Substitutions in an antibody Fv against an Aspergillus protein

The target was a PLD phosphodiesterase domain-containing protein from Aspergillus.

Target sequence: MAYEEPSENTQGIIEKIRNIIKEEKAVIGQYQAGVGWEYSGEDISNETKALNKELDNDDFQVIKCNVLHLVNNGTIHNRTGHLLIIPLFGSANFGPDEPVLRYHHIIQTRTIYGQNLDLIIVALKKK

Starting Fv, with heavy (HC) and light (LC) chains each numbered sequentially: VH: EVQLQESGAELVRPGTSVKMSCKAAGYDFTQYELGWVKQRPGHGLEWIGDIFPKVGDINYNEKFKGKATLTADTSSSTAYMQLSSLTSEDSALYYCARGGLGFIESLKYWGQGTLVTVSA VL: DIVMTQSPASLSASVGETVTITCRASENIRNVLTWYQQKQGKSPQLLVYNANELLEGVPSRFSGSGSGTQFSLKINSLQPEDFGSYYCQHYGYYTVTFGTGTKLEIK

Structure prediction before any mutation:
Amino acid sequence: MAYEEPSENTQGIIEKIRNIIKEEKAVIGQYQAGVGWEYSGEDISNETKALNKELDNDDFQVIKCNVLHLVNNGTIHNRTGHLLIIPLFGSANFGPDEPVLRYHHIIQTRTIYGQNLDLIIVALKKK
Amino acid sequence: EVQLQESGAELVRPGTSVKMSCKAAGYDFTQYELGWVKQRPGHGLEWIGDIFPKVGDINYNEKFKGKATLTADTSSSTAYMQLSSLTSEDSALYYCARGGLGFIESLKYWGQGTLVTVSA
Amino acid sequence: DIVMTQSPASLSASVGETVTITCRASENIRNVLTWYQQKQGKSPQLLVYNANELLEGVPSRFSGSGSGTQFSLKINSLQPEDFGSYYCQHYGYYTVTFGTGTKLEIK
């Protein structure tokens, strides 16, 4: 099942996360040279908790949510069979002529292409 | 810095059980999947399963269902694996391992391994 | 279940030679493939992800290639520190699968 559009509440939370990153208020957490880092800190954590609450519903449990910076391309592990990918900054794609949509549900492990990408990635498990 | 410290070697008899541990340090234990890998001479590496400690979600390799049981104690930042009904085929080096970043495909951080020897 | 088969199972080569290790997947796995090196008595170490992207700090004499069902790891100008075992790995939906392994011995 694909998510077509975020609710107004969800869209508001996404914009808050964008602003936290844009204003350099996020803490850089786990870091892997040449690959990227995780955004963390109280501001990010508060918004990801709110996002998880919006996304947890009768059909899906939120297992995991990260806000990531990818320096160059990344294969996004999909162990639950349902990932929600939300581009924040940068131009992300799955290959030629296949852009990552602003609210993109995938059922496979995919490689995301692009440089200096900021993404929210949510693992959902079907109930 | 991420550190994974496994429990010591085990010499055990067939038909018994063994429980080994993997103590994590240097990161938020609840936020990353922790996997277990078996290595026998001549058989390479085999993934056993992984656990996501925050919610207790577990994926097992079908071959190890009924053999391995994964648990985690978030208060001590320690993951456990129990192997039951031991046979000589369970004699192996067992690693715990974690990815480098959340969602990024790789096993970057590895424990030192727990050697299990099953001997009559 | 996806089966990952490596060849050769073992290989001896001299310093300065170029070697190629292959990994075959039983079904199309696109580029979702990782290579590890394991030196004697050590834990595995990550070399290549996404089939062809070297981890930072890995010598440029290593290169990965392939997609679909056929993948290769090539080591140019073999050095003494390159001996050990090499494993390919695929992350699937529910499982992680390692290849059968290749032991590289330096003559």
């Amino acid at each position: 099942m694909a998510y077509e559009e975020p609710s107004e509440n969800t869209q508001g939370i996404i914009e808050k996360i964008r602003n936290i990153i844009k204003e350099e208020k996020a803490v850089i957490g786990q870091y892997q040279a040449g690959v990227g880092w995780e955004y963390s800190g109280e501001d990010i954590s508060n918004e990801t908790k709110a996002l998880n609450k919006e996304l947890d519903n009768d059909d899906f449990q939120v297992i995991k949510c990260n806000v990531l910076h990818l320096v160059n391309n990344g294969t996004i592990h999909n162990r639950t069979g349902h990932l929600l990918i939300i581009p924040l900054f940068g131009s992300a794609n799955f290959g030629p002529d296949e852009p990552v949509l602003r609210y993109h549900h995938i059922i496979q492990t995919r490689t995301i292409y692009g440089q200096n990408l900021d993404l929210i990635i949510v693992a959902l498990k079907k109930k | 810095e991420v550190q994974l410290q496994e429990s010591g070697a085990e010499l055990v008899r067939p038909g018994t059980s063994v429980k080994m541990s993997c103590k994590a340090a240097g990161y938020d234990f609840t936020q990353y999947e922790l996997g277990w890998v078996k290595q026998r001479p001549g058989h390479g590496l085999e993934w056993i399963g992984d656990i996501f400690p925050k919610v207790g979600d577990i994926n097992y390799n079908e071959k190890f269902k009924g053999k391995a049981t994964l648990t985690a104690d978030t208060s001590s930042s320690t993951a456990y694996m129990q192997l039951s009904s031991l046979t000589s085929e369970d004699s192996a080096l067992y690693y715990c391992a974690r990815g480098g970043l959340g969602f990024i495909e790789s096993l970057k951080y590895w424990g030192q391994g727990t050697l299990v020897t099953v001997s009559a | 279940d996806i089966v990952m088969t490596q060849s050769p199972a073992s290989l001896s080569a001299s310093v300065g030679e170029t070697v190629t290790i292959t990994c075959r997947a039983s079904e199309n796995i696109r580029n979702v493939l990782t290579w590890y090196q394991q030196k004697q008595g050590k834990s595995p170490q990550l070399l290549v992800y996404n089939a062809n992207e070297l981890l930072e700090g890995v010598p440029s004499r290593f290169s990965g290639s392939g997609s679909g069902t056929q993948f290769s790891l090539k080591i140019n100008s073999l050095q003494p520190e390159d001996f050990g075992s090499y494993y390919c790995q695929h992350y699937g939906y529910y499982t992680v699968t390692f290849g059968t392994g290749t032991k590289l011995e330096i003559k």

All structures and binding outcomes were computed predictions, untested by experiment.

The first design combined HC G102K, LC V32K and LC Y91H. In the starting Fv, the initial reference, the glycine backbone hydrogen-bonded to target E38, the valine contacted target T75 and T109, and the tyrosine lay against target H77. Predicted binding was reduced. HC K102 reached target K64 and N66, and LC H91 hydrogen-bonded to target H77, but LC K32 lost target T109. A long, charged chain may have filled the valine's place poorly.

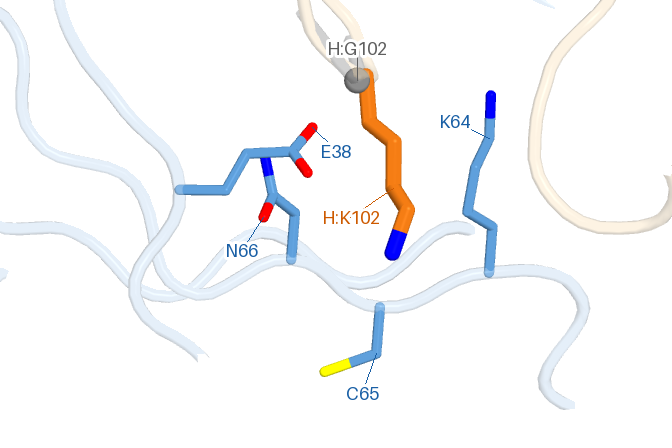
HC G102K near target E38, K64 and N66, with the old side chain gray, the new orange and the target blue. Each close-up shows one of several predicted models, with close polar atoms joined by dashes; a bond that most other predictions lack is treated as absent in the text.

The next design made HC Y32H, D57G and N59T. The tyrosine had contacted target Q30 and hydrogen-bonded to E38, the aspartate had paired with target K125, and the asparagine had grazed target R79. It scored far below the reference. No reliable pose emerged, so blaming the removed hydrogen bond or salt bridge remained conjecture.

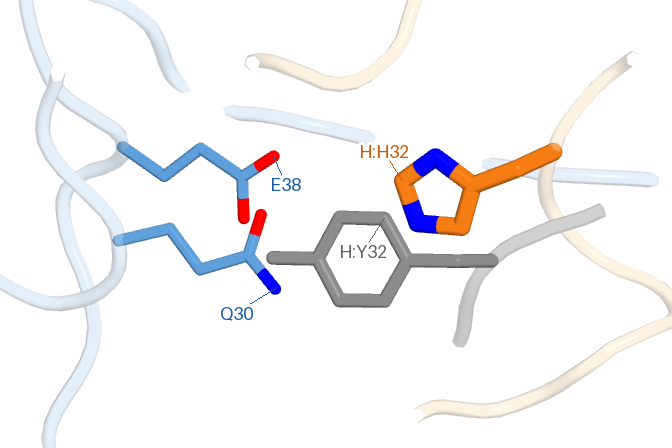
HC Y32H with target Q30 and E38.

LC R30G and Y93G removed an arginine that hydrogen-bonded to target Q108 near the like-charged R110, and a ring resting on target I107 and Q108. Predicted binding was essentially unchanged, and the reference stood. Neither glycine made much contact, suggesting that these side chains were dispensable or that relieved repulsion offset their loss.

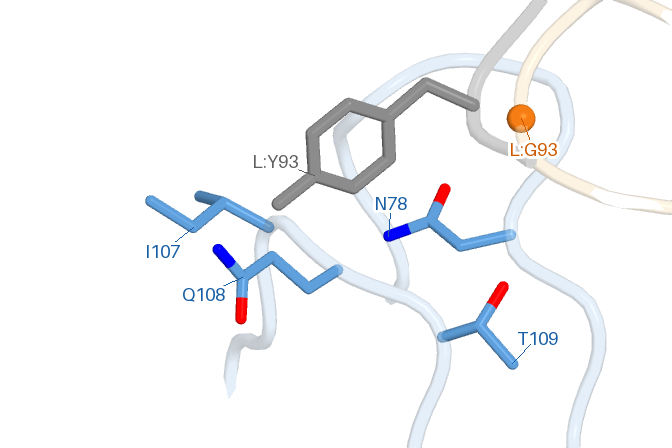
LC Y93G near target N78, I107, Q108 and T109.

LC Y93F and Y94Q altered that same ring and its neighbor, which only brushed target R79. Predicted affinity increased, making this the reference. LC F93 now lay against target G81, and LC Q94 formed a main-chain hydrogen bond with target R79. The pair probably seated CDR-L3 better against this target loop.

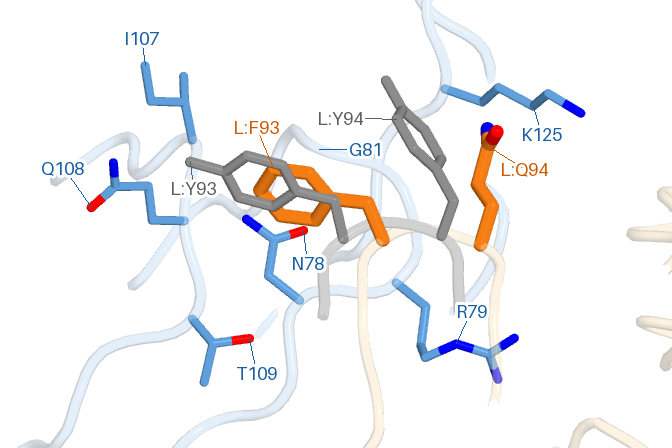
LC Y93F and Y94Q near target R79, G81, I107 and Q108.

HC E105P, LC G92Y and LC F93S followed. The glutamate had scarcely reached target H77, the glycine had skimmed target N78 and R79, and the phenylalanine had covered target G81. Predicted binding was improved, and all three were kept. HC P105 packed against target H77, the backbones of LC Y92 and S93 bonded to target T109 and H77 respectively, and HC E33 gained a salt bridge to target R79. A closer fit of both CDR3 loops was a plausible cause.

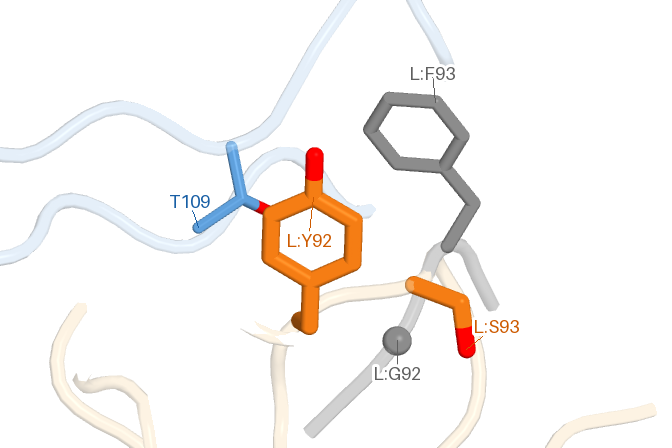
LC F93S and G92Y near target T109, with the old binder overlaid on the new pose.

HC I58T and LC Y91A replaced an isoleucine at the fringe of target R79 and a tyrosine lying against target T75 and H77. The design scored about level with the reference and was not adopted. LC A91 still touched target H77 and added a backbone bond to target T109, perhaps compensating for the missing ring.

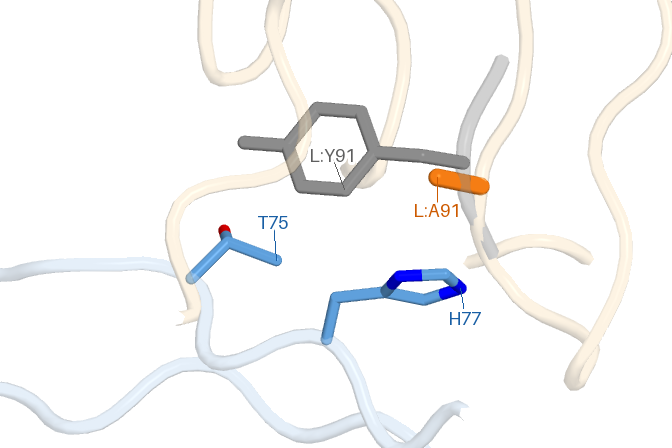
LC Y91A with target T75 and H77.

LC Y91A was then paired with HC F52Y, at a ring contacting target I63 and K64. Predicted binding was stronger, and this became the reference. HC Y52 kept the same partners, LC A91 again bonded to target T109, and HC D50 and N59 closed against target R79. Comparison with the previous design pointed toward HC F52Y, although its own contacts offered no explanation.

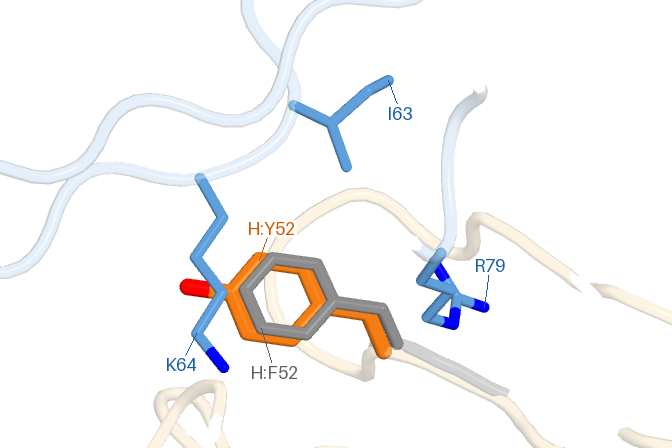
HC F52Y near target I63, K64 and R79.

HC Y52I and G102T changed that tyrosine and the glycine bonded to target E38. Predicted affinity barely moved, so neither was kept. HC I52 traded target I63 for R79, while HC T102 hydrogen-bonded to target K64 and N66. A small polar side chain apparently fitted at HC 102, though gains and losses may have cancelled.

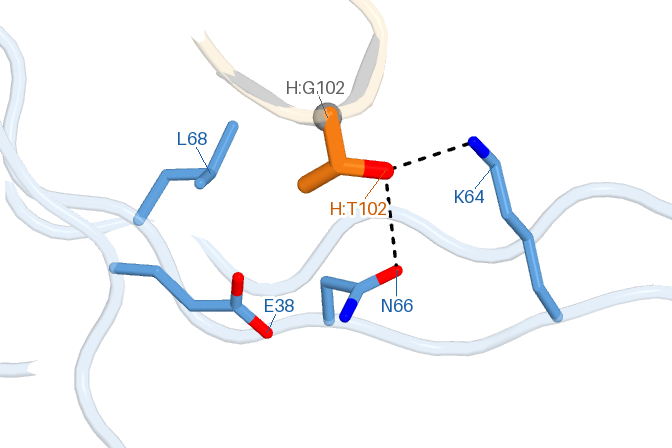
HC G102T among target E38, K64, N66 and L68.

Next came HC I58Q, at the margin of target R79 and K125, and LC S93G, whose serine backbone bonded to target H77. The pair was expected to hurt binding and was dropped. The glutamine remained peripheral, and the glycine kept the bond and added one to target T109. These contacts did not explain the decline, but greater loop flexibility might have contributed.

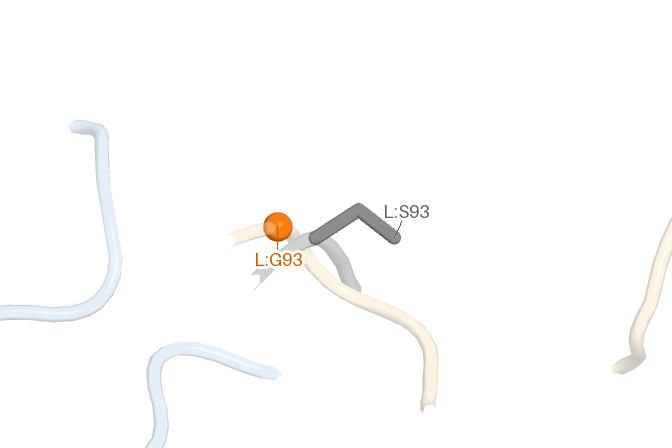
LC S93G, with no target residue close enough to draw.

HC I58T returned alongside LC N52D and V96R. The isoleucine was still peripheral, the asparagine had no persistent target partner, and the valine just reached target H77. This design scored above the reference and replaced it. None of the new side chains gained appreciable target contact, although the salt bridge from HC E33 to target R79, absent in the preceding reference, reappeared. The benefit was presumably indirect.

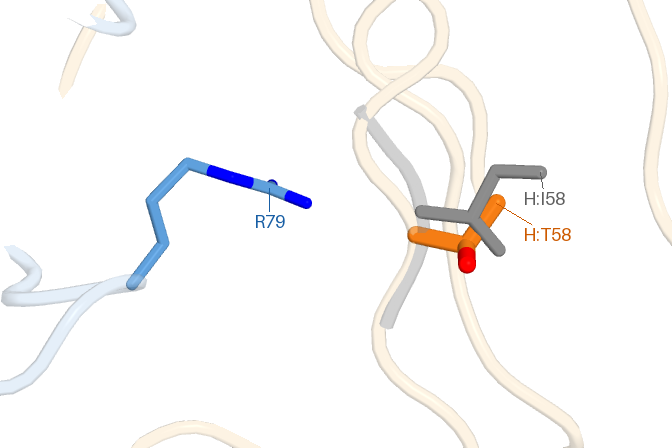
HC I58T near target R79.

HC N59Y and LC V32N replaced an asparagine now bonded to the backbone of target R79 and the valine against target T75 and T109. Predicted affinity decreased sharply. HC Y59 leaned on target R79 without that bond, LC N32 bonded to target T75 but left T109, and HC E33 lost its salt bridge to target K64. As with lysine earlier, a polar residue may have suited LC 32 poorly, but either substitution could have been responsible.

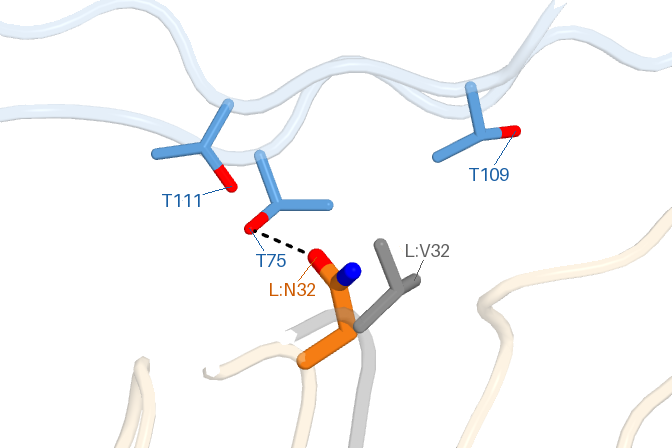
LC V32N with target T75, T109 and T111.

The same reference received HC G102Y, HC I104L and LC E56Y. The glycine had bonded to target E38, the isoleucine had grazed target L70, T75 and I76, and the glutamate had touched target A33. Predicted binding was much weaker. HC Y102 reached target Q30 and L68, HC L101 lost target Q30, and LC Y56 found no lasting partner. The bulky ring at HC 102 may have forced CDR-H3 to rearrange.

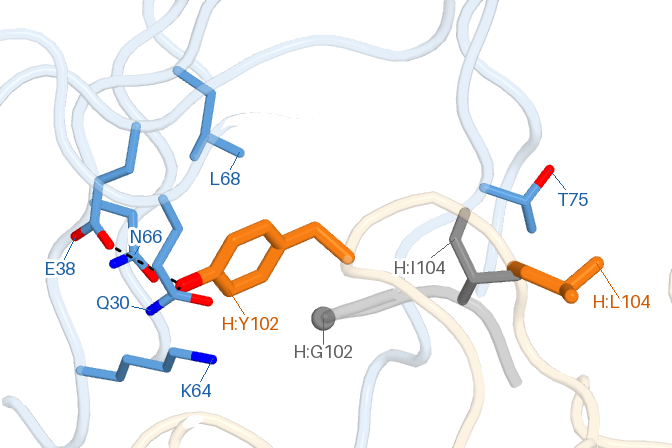
HC G102Y and I104L near target Q30, E38, L68 and T75, with the old binder overlaid on the new pose.

HC P105H and LC Y92H replaced the proline against target T75 and H77 and the tyrosine that touched and hydrogen-bonded to target Q108. The design scored far below the reference. Both histidines kept those packing partners, but LC H92 lacked the bond to target Q108, and HC R98 lost its bond to target Q30. Proline's rigidity or tyrosine's reach may have mattered.

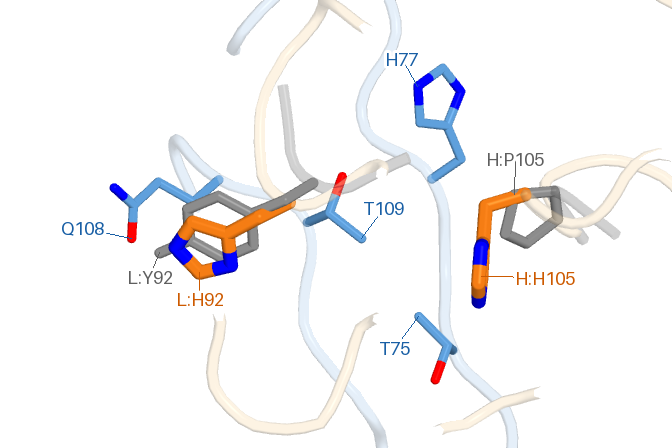
LC Y92H and HC P105H with target T75, H77, Q108 and T109.

HC R98E and LC S93K changed the arginine bonded to target Q30 and the serine whose backbone bonded to target H77. Predicted binding was greatly reduced. LC K93 preserved its backbone bond, whereas HC E98 disengaged from the target and nearby HC L101 lost target Y31. The charge reversal possibly unsettled CDR-H3, though the lysine could have shared the blame.

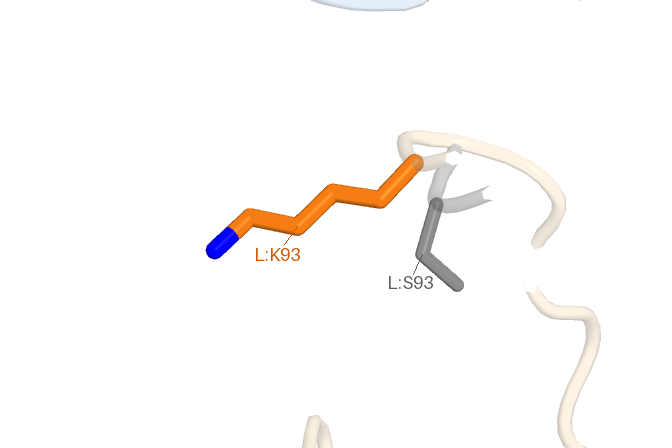
LC S93K, with no target residue within drawing range.

HC Y32F, E33R and Y52F altered the tyrosine bonded to target E38, the glutamate paired with target K64 and R79, and the tyrosine against target I63 and K64. Predicted affinity decreased steeply. The Fv adopted a different pose, with these residues meeting target E24, I28 and Y31. Placing arginine opposite two positive residues probably disfavored the original pose, and the lost hydroxyls may have contributed.

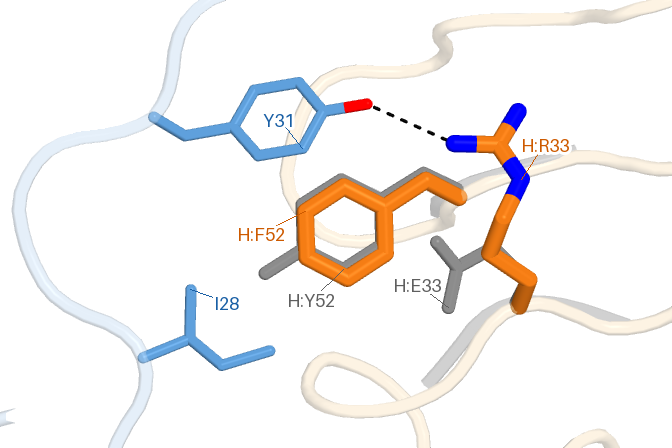
HC Y52F and E33R near target I28 and Y31, with the old binder overlaid on the new pose.

The best design was therefore the reference carrying HC F52Y, I58T and E105P with LC N52D, Y91A, G92Y, Y93S, Y94Q and V96R. Its interface was confidently modelled, and its predicted binding was far stronger than that of the starting Fv.

Final sequence: VH: EVQLQESGAELVRPGTSVKMSCKAAGYDFTQYELGWVKQRPGHGLEWIGDIYPKVGDTNYNEKFKGKATLTADTSSSTAYMQLSSLTSEDSALYYCARGGLGFIPSLKYWGQGTLVTVSA VL: DIVMTQSPASLSASVGETVTITCRASENIRNVLTWYQQKQGKSPQLLVYNADELLEGVPSRFSGSGSGTQFSLKINSLQPEDFGSYYCQHAYSQTRTFGTGTKLEIK

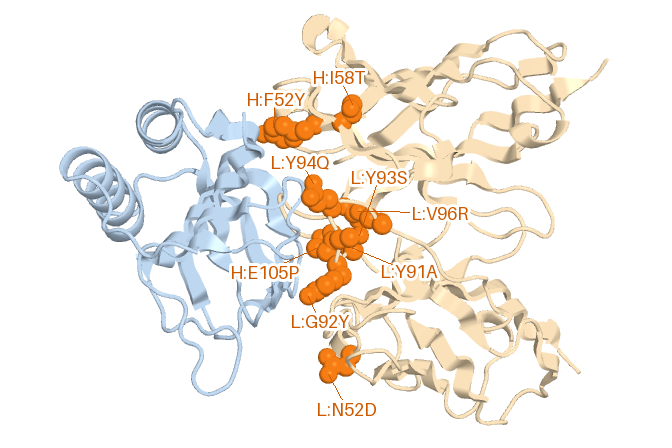
The final complex, with the target pale blue, the binder pale orange and substituted side chains as orange spheres.

The favored designs retained a hydrophobic center that was never varied: HC L101 against target Y31, W37 and L68, and HC F103 against target I76, L83 and I121. Around it, the predictions favored acidic HC E33, D50 and D57 facing the basic patch of target K64, R79 and K125, with HC Y52 against target I63 and K64, and HC Y32 and R98 hydrogen-bonding to target E38 and Q30 respectively. Along target T75 to G81 and Q108 to T109, they favored rigid HC P105, compact nonpolar LC V32, and LC A91, Y92, S93 and Q94 in a loop that offered backbone hydrogen bonds.

The predictions disfavored designs with charge reversals at HC 33 or 98, large residues at HC 102, polar replacements at LC 32, or histidines at HC 105 and LC 92. Because substitutions always came in groups, these preferences applied more securely to the combinations than to any single residue.